# Design review: an antibody Fv against the glutaredoxin domain of monothiol glutaredoxin-4

The Fv covered a largely helical surface near the C-terminus of the glutaredoxin domain of Schizosaccharomyces pombe monothiol glutaredoxin-4. Acidic and hydrophobic side chains mingled there, bordered by a strand and a tryptophan-bearing loop. All structures and binding outcomes described here were computed, and none was measured.

Target sequence: NERLSTLTNAHNVMLFLKGTPSEPACGFSRKLVGLLREQNVQYGFFNILADDSVRQGLKVFSDWPTFPQLYIKGEFVGGLDIVSEMIENGELQEMLPN

Starting design: VH: QVQLQESGPGLVKPSETLSLTCTVSGFSVNKAIWHWVRQAPGKGLEWLGVISRNGKTHYNTPFTSRLTISVDTSKNQFSLKLSSVTAADTAVYYCARQYPLMLGHWGQGTLVTVSS VL: EIVLTQSPDFQSVTPKEKVTITCRASQSVKRNLHWYQQKPDQSPKLLIKHASIRDSGIPSRFSGSGSGTDFTLTINSLEAEDAATYYCQQLKKKIMTFGQGTKLEIK

The predicted pose of the binder on its target:
Amino acid sequence: NERLSTLTNAHNVMLFLKGTPSEPACGFSRKLVGLLREQNVQYGFFNILADDSVRQGLKVFSDWPTFPQLYIKGEFVGGLDIVSEMIENGELQEMLPN
Amino acid sequence: QVQLQESGPGLVKPSETLSLTCTVSGFSVNKAIWHWVRQAPGKGLEWLGVISRNGKTHYNTPFTSRLTISVDTSKNQFSLKLSSVTAADTAVYYCARQYPLMLGHWGQGTLVTVSS
Amino acid sequence: EIVLTQSPDFQSVTPKEKVTITCRASQSVKRNLHWYQQKPDQSPKLLIKHASIRDSGIPSRFSGSGSGTDFTLTINSLEAEDAATYYCQQLKKKIMTFGQGTKLEIK
Repeated sequence: NERLSTLTNAHNVMLFLKGTPSEPACGFSRKLVGLLREQNVQYGFFNILADDSVRQGLKVFSDWPTFPQLYIKGEFVGGLDIVSEMIENGELQEMLPN
Repeated sequence: QVQLQESGPGLVKPSETLSLTCTVSGFSVNKAIWHWVRQAPGKGLEWLGVISRNGKTHYNTPFTSRLTISVDTSKNQFSLKLSSVTAADTAVYYCARQYPLMLGHWGQGTLVTVSS
Repeated sequence: EIVLTQSPDFQSVTPKEKVTITCRASQSVKRNLHWYQQKPDQSPKLLIKHASIRDSGIPSRFSGSGSGTDFTLTINSLEAEDAATYYCQQLKKKIMTFGQGTKLEIK
């Protein structure tokens, strides 16, 4: 849990995805990366395929079974579905740190 | 720690304007999304409206002609005005802070009675 | 507007009983359905977020499930302190709605 807390707090906005932003490894990760680019969001990332203990640990940490996962100021915000709805709602930019 | 406190008159006469203020402590009012929700005695929760960081508002349909939500950054407050009130507007009024798609922090609520 | 319909409106319950409350949305809200507990003379308290995630400090006897239009809140071994009114809530396109509420009372 200390390592997961450190990773989720490594940047004000942290994305945990399958692959990297330049080479997403699944369709859901690719879509979320695209949404963040369209919203001009600056973020750090972690490729959960590179570390299975982080991958499995984050499912418990967030109580969320799938990836991608987005964290803002260390708090789990959601995956593709939730972030998509936040964008449609106009609220993602309003939750970003200044 | 973020704290929300509603304040305003507990009694309002019919046809007048109900005016409430939510004082925000421990967080800047211009950096979050804020809601008003009310609950008539013995009834369920009724969403009134929301104000976004940029000042844009959205109101529940029955209230679009009577409701105004605003922000005063100098006092770190946001406010509710509901005009032309009737007894049907008697309720406990809550202010609340939005988290992702839900309301994570609520004020304690304040009862407003509309009566002569 | 998305209408949320809860069932039942009221239920008289016995401690240690398993209790199930449902919420049906008039159109899909995916997993963006949240549950609140409200005890008499108190503000609502966030209980379950995003259909299935307990908020911090919520006992494990509370669980949520569902997606799309049909959602369930389960209390797996009711305690006396769980007597309260429970509400589901959604937010879509800046319009929030609540279910009508489900009141649980102890027999």

Binder residues are marked HC (heavy chain) or LC (light chain), and unmarked residues belong to the target. Numbering runs sequentially along each chain and follows no antibody scheme.

## LC R31F

In terms of predicted binding, LC R31F was a slight step backward from the starting design. LC Arg31, in CDR-L1, had rested against the target's Trp64. Phenylalanine removed a positive charge beside an acidic surface, which may have mattered, but the variant could not be placed reliably enough to tell.

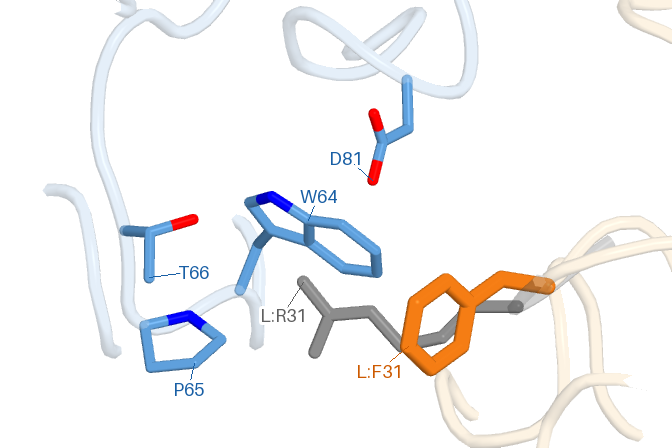
LC R31F near target Trp64, Pro65, Thr66 and Asp81, with the old side chain gray, the new one orange and target residues blue. These views use one predicted model apiece and draw its polar contacts as dashes; the text goes by what most predictions agree on, which may be fewer bonds.

## LC K92R

The modelled interaction of the LC K92R variant lost a little strength against the running best. LC Lys92, in CDR-L3, had only grazed Glu85 and Asn89. Arginine kept the charge, and without a dependable model of the complex, the small loss went unexplained.

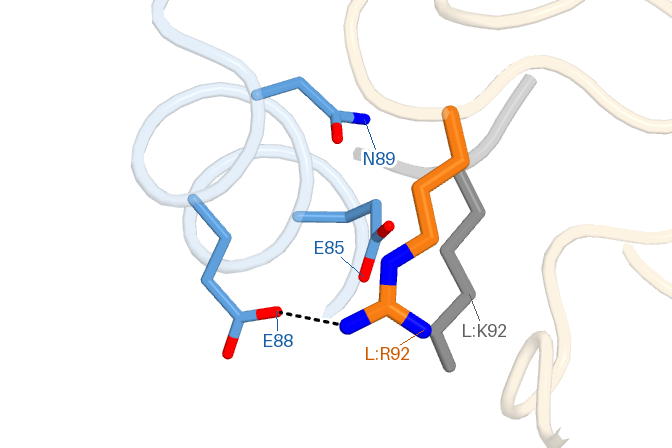
LC K92R near target Glu85, Glu88 and Asn89.

## LC H50I

LC H50I appeared beneficial to predicted binding and was carried forward. Like the histidine it replaced in CDR-L2, isoleucine lay against Trp64 and Ile82, so a nonpolar side chain probably suited this hydrophobic patch better. Across the interface, HC Arg97 gained a salt bridge to Glu75 and HC Tyr99 settled against the same residue, while Met95 exchanged contact with HC Pro100 for contact with HC Arg53.

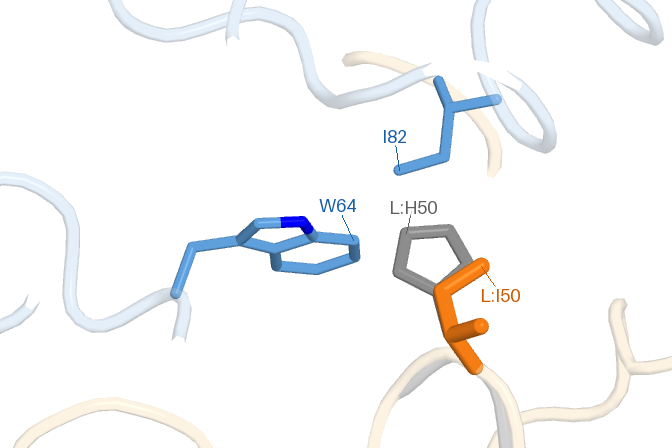
LC H50I with target Trp64 and Ile82, the old binder laid onto the new pose.

## HC P100L

With HC P100L, predicted affinity for the target worsened. HC Pro100, in CDR-H3, had contacted Val77 and Ile82, whereas leucine met Val77 and Met95. HC Arg97 lost its salt bridge and HC Tyr99 its hydrogen bond to the Phe76 backbone, although other contacts formed. Proline restricts the backbone and may have held the loop in a shape that served these neighbours.

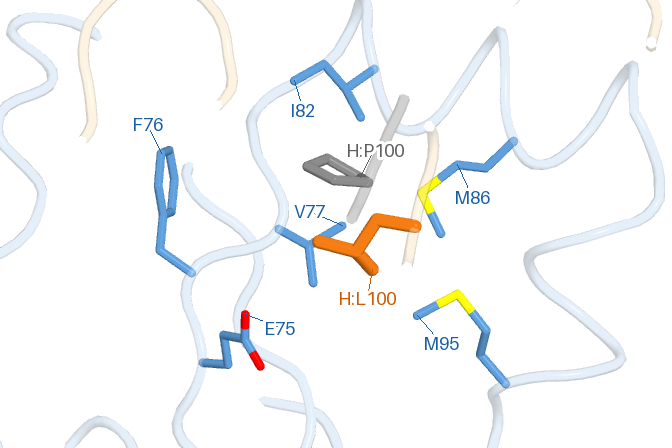
HC P100L among target Phe76, Val77, Ile82 and Met95.

## HC Y99K

With HC Y99K, the modelled complex seemed more loosely bound. HC Tyr99 had hydrogen-bonded from CDR-H3 to the backbone of Glu75 and Phe76 while lying across both residues, Val77 and Met95. The variant gave no trustworthy pose, but a thin, flexible lysine would be expected to cover this strand less well than a ring.

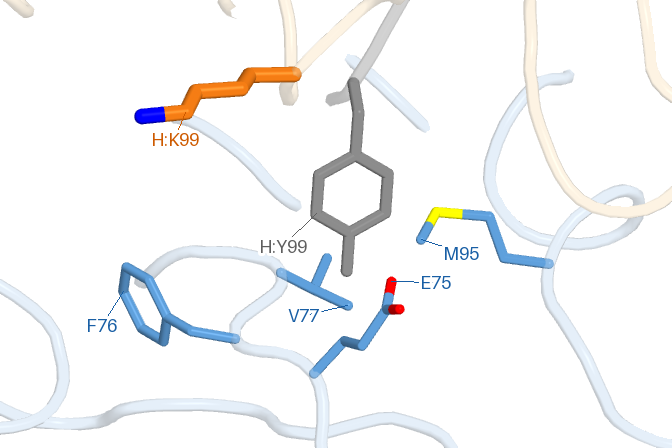
HC Y99K with target Glu75, Phe76, Val77 and Met95.

## HC N54K

Under HC N54K, predicted binding was essentially unaffected, and the change was not kept. HC Asn54, in CDR-H2, had scarcely reached Glu94. Lysine made fuller contact but formed no salt bridge. Meanwhile, HC Arg53 lost its packing against Glu94 and Met95, and HC Arg97 its bridge to Glu75, so gains and losses may have cancelled.

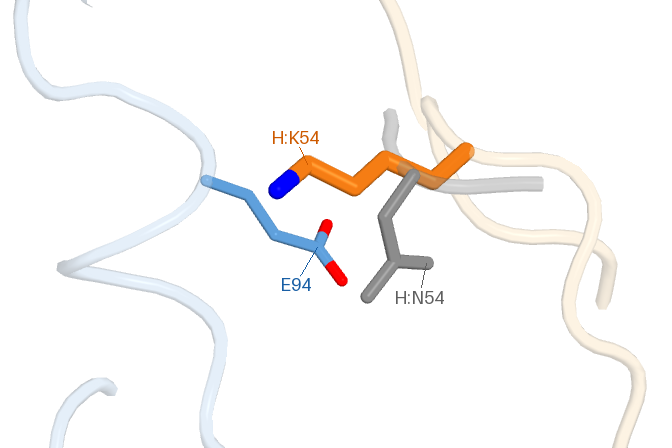
HC N54K beside target Glu94.

## LC I50L

In terms of computed binding, LC I50L was neither a gain nor a loss, and isoleucine stayed. Leucine kept the contact with Ile82 but gave up Trp64, while HC Pro100 picked up Met86 and Met95. The tie suggested that aliphatic character mattered more here than the exact branching.

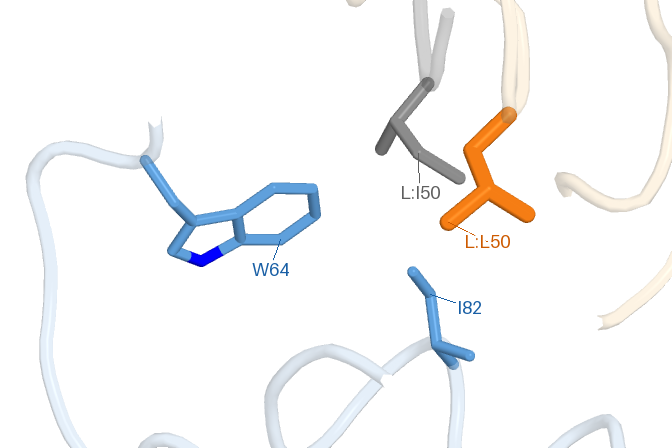
LC I50L with target Trp64 and Ile82.

## HC K31W

The predicted interaction of the HC K31W variant kept about the strength of the running best, which stayed in place. HC Lys31, in CDR-H1, had sat near the like-charged Lys73. Tryptophan removed that pairing and leaned on Pro97. Any benefit may have been offset as HC Tyr99 let go of Phe76 and LC Lys92 lost a salt bridge to Glu88.

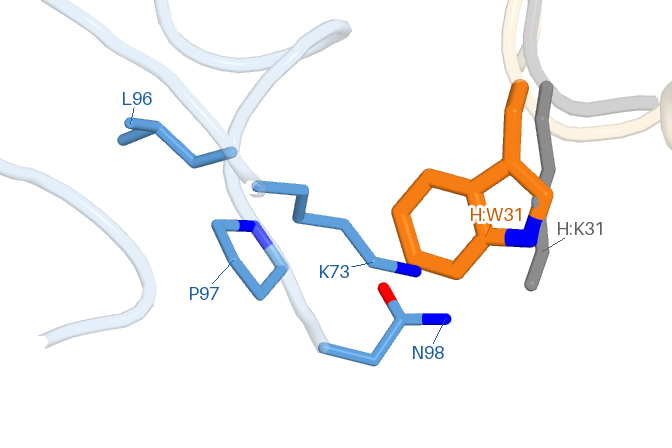
HC K31W near target Lys73, Leu96, Pro97 and Asn98.

## HC Y99R

HC Y99R appeared inconsequential for predicted binding and was not adopted. The tyrosine's packing and backbone hydrogen bonds gave way to a salt bridge with Glu75, which HC Arg97 in turn lost. Since lysine had fared worse here, charge alone seemed insufficient. Arginine's longer reach and flat, hydrogen-bonding guanidinium group may have made it the better substitute.

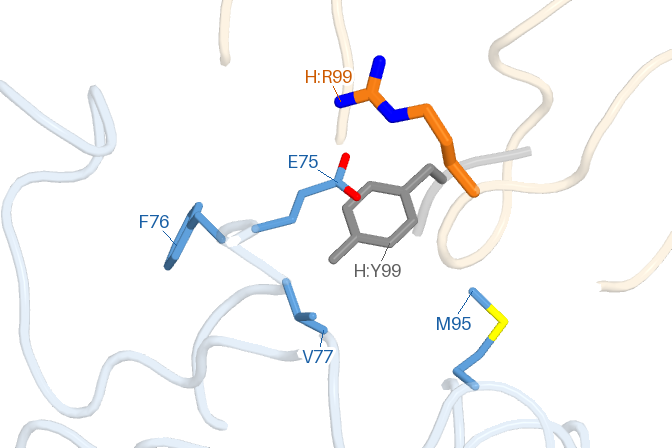
HC Y99R with target Glu75, Phe76, Val77 and Met95.

## LC K94S

After LC K94S, computed affinity for the target worsened. LC Lys94, in CDR-L3, had formed a salt bridge with Glu94 and held Asn89 through packing and a backbone hydrogen bond. Serine hydrogen-bonded to Glu91 instead, and the Fv shifted on the target. A short, neutral side chain apparently could not replace the long cationic link.

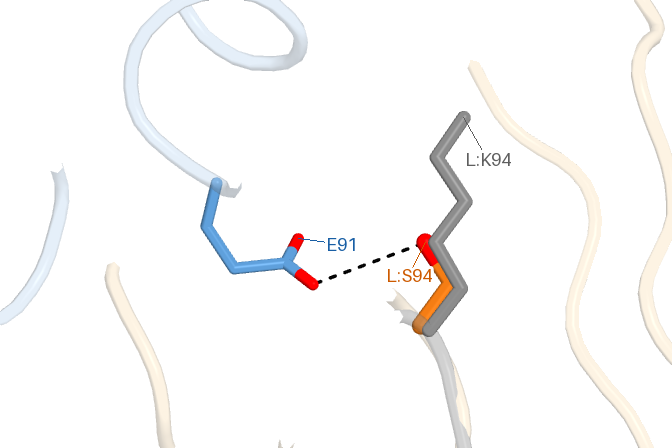
LC K94S beside target Glu91, the old binder laid onto the new pose.

## HC S52F

With HC S52F, the complex was predicted to be far more loosely bound. HC Ser52, in CDR-H2, had made only glancing contact with Glu94. No reliable pose emerged for the variant, but a bulky ring with no polar group would plausibly sit badly beside the target's carboxylates.

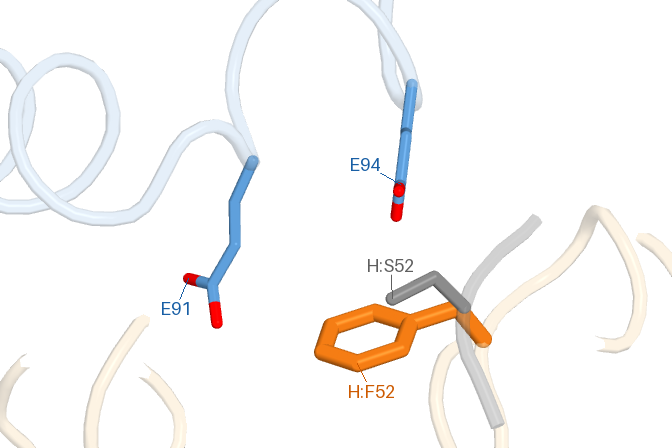
HC S52F near target Glu91 and Glu94.

## LC K30R

Under LC K30R, predicted binding was far better, and the change joined LC H50I in the running best. LC Lys30, in CDR-L1, had formed a salt bridge with Glu88. Arginine bridged to Glu85 and lay against both glutamates, its broad guanidinium group probably suiting acids a helical turn apart. CDR-H3 also resettled, which may have contributed: HC Pro100 and HC Leu101 both gained Met86, and the leucine left Ile82 and reached Glu91.

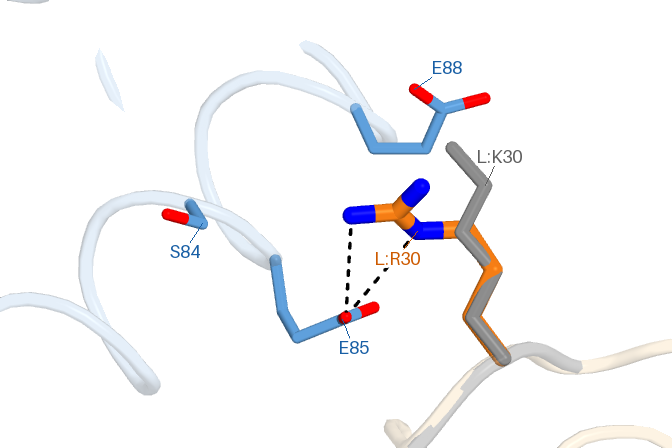
LC K30R with target Ser84, Glu85 and Glu88, the old binder laid onto the new pose.

## HC R97Q

In terms of predicted binding, HC R97Q was a step backward from the running best. HC Arg97, at the base of CDR-H3, had paired with Glu75, whereas neutral glutamine found no lasting partner. HC Tyr99 also lost its hold on Glu75, and LC Arg31 its salt bridge to Asp81. Some earlier variants had shed the HC Arg97 bridge without penalty, so these wider losses probably counted too.

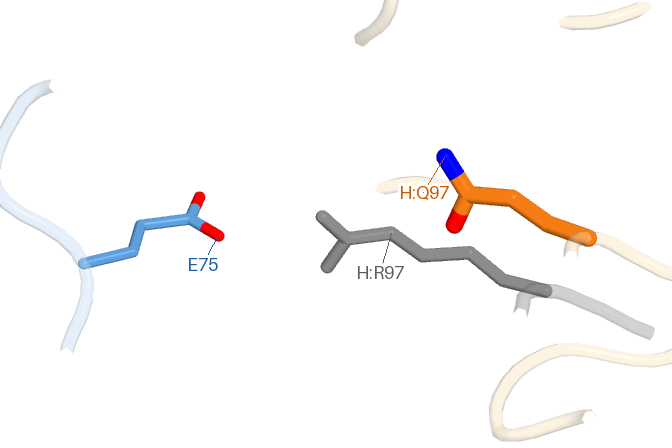
HC R97Q beside target Glu75.

## HC S52Y

The modelled interaction of the HC S52Y variant gained strength over the running best, and the change was kept. Where serine had merely brushed Glu94, tyrosine lay against Glu91 and Glu94 and hydrogen-bonded to Glu91. HC Ile33 also gained contact with Met95. The contrast with phenylalanine suggested that the hydroxyl made a ring acceptable among these acids, although phenylalanine had been tried before LC K30R was present.

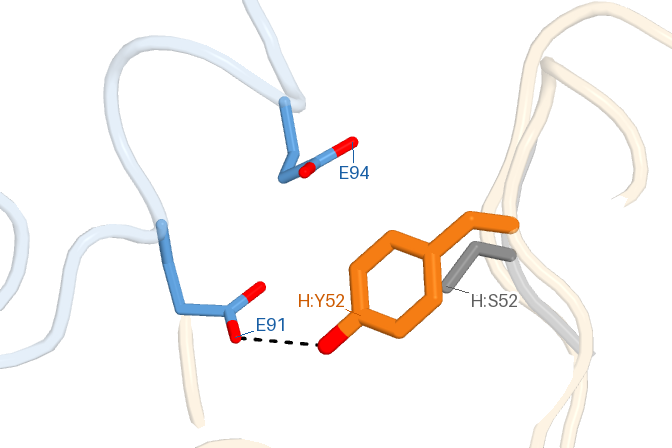
HC S52Y near target Glu91 and Glu94.

## HC R97N

HC R97N appeared severely detrimental to predicted binding. The salt bridge to Glu75 disappeared, and asparagine made no consistent target contact. The Fv moved, HC Tyr52 lost its hydrogen bond to Glu91, and new salt bridges from HC Arg53 to Glu75 and Glu91 did not compensate. As with glutamine, a neutral amide seemed to lack the reach and charge needed here.

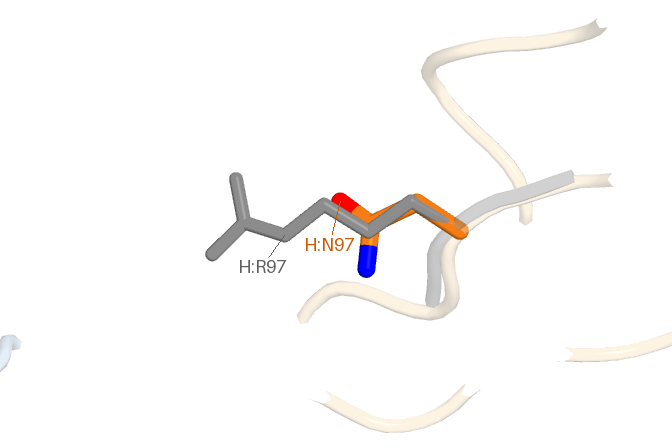
HC R97N with the old binder laid onto the new pose and no target residue drawn.

## HC Y99K on the updated design

When HC Y99K was tried with LC K30R and HC S52Y in place, predicted affinity worsened sharply. HC Tyr99 had bonded to the Glu75 backbone and covered Glu75, Val77 and Met95, while lysine held on to none of them. HC Tyr52 also lost Glu91, which suggested that the disturbance spread beyond CDR-H3.

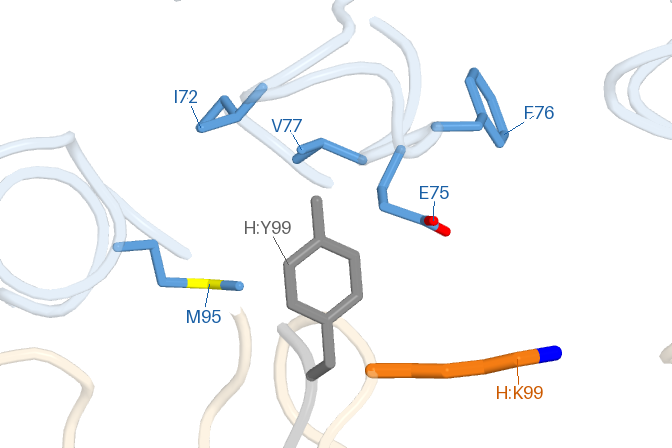
HC Y99K among target Ile72, Glu75, Phe76, Val77 and Met95.

## LC N32R

With LC N32R, the modelled complex seemed far more loosely bound. LC Asn32, in CDR-L1, had only skimmed Glu85 and Asn89. Arginine pressed against both and formed salt bridges with Glu85 and Glu88, so its own contacts did not explain the result. Competition between neighbouring arginines was one possibility, since LC Arg30 lost its packing against Glu85. HC Pro100 also lost Val77, and HC Ile33 lost Met95.

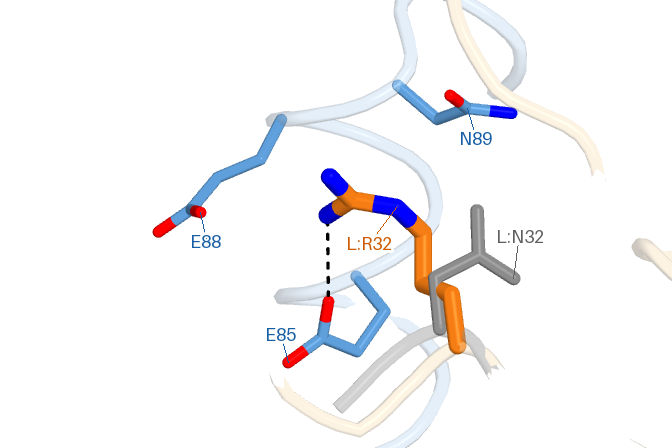
LC N32R near target Glu85, Glu88 and Asn89.

## LC H50I + LC K30R + HC S52Y

The best design overall carried LC H50I + LC K30R + HC S52Y. It was predicted to bind far better than the starting design, and its interface was modelled with confidence.

Final design: VH: QVQLQESGPGLVKPSETLSLTCTVSGFSVNKAIWHWVRQAPGKGLEWLGVIYRNGKTHYNTPFTSRLTISVDTSKNQFSLKLSSVTAADTAVYYCARQYPLMLGHWGQGTLVTVSS VL: EIVLTQSPDFQSVTPKEKVTITCRASQSVRRNLHWYQQKPDQSPKLLIKIASIRDSGIPSRFSGSGSGTDFTLTINSLEAEDAATYYCQQLKKKIMTFGQGTKLEIK

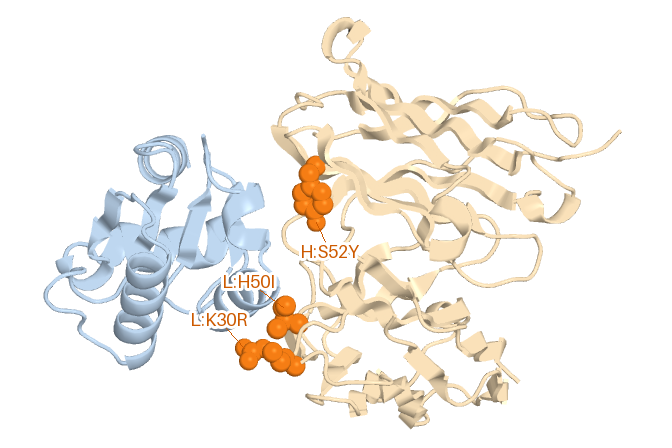
The whole final complex, with the target pale blue, the binder pale orange and the side chains that differ from the start as orange spheres.

## What the predictions favored on this target

Along the acidic helices, the predictions favored long cationic side chains at particular positions: LC Arg30 against Glu85 and Glu88, LC Arg31 at Asp81, and LC Lys94 between Glu91 and Glu94. HC Tyr52 supplied a ring with a hydrogen-bond donor for Glu91, which HC Gln98 also engaged, while HC Arg53 bonded to the backbone of Glu94 and Leu96.

At the strand, they favored HC Arg97 for Glu75 and tyrosine at HC 99, where arginine was a roughly equal substitute in the design in which it was tried. The hydrophobic parts were best served by an aliphatic residue at LC 50 against Ile82, and by HC Pro100 over Val77, Met86 and Met95. HC Leu101 on Met86 and LC Ile53 on Trp64 extended that cover, though neither was varied.

The predictions disfavored neutral amides at HC 97, lysine at HC 99, leucine at HC 100, phenylalanine at HC 52 and serine at LC 94. They also weighed heavily against an extra arginine at LC 32. Acidic as this surface was, they favored positive charge where it could reach a carboxylate while leaving the surrounding packing largely intact.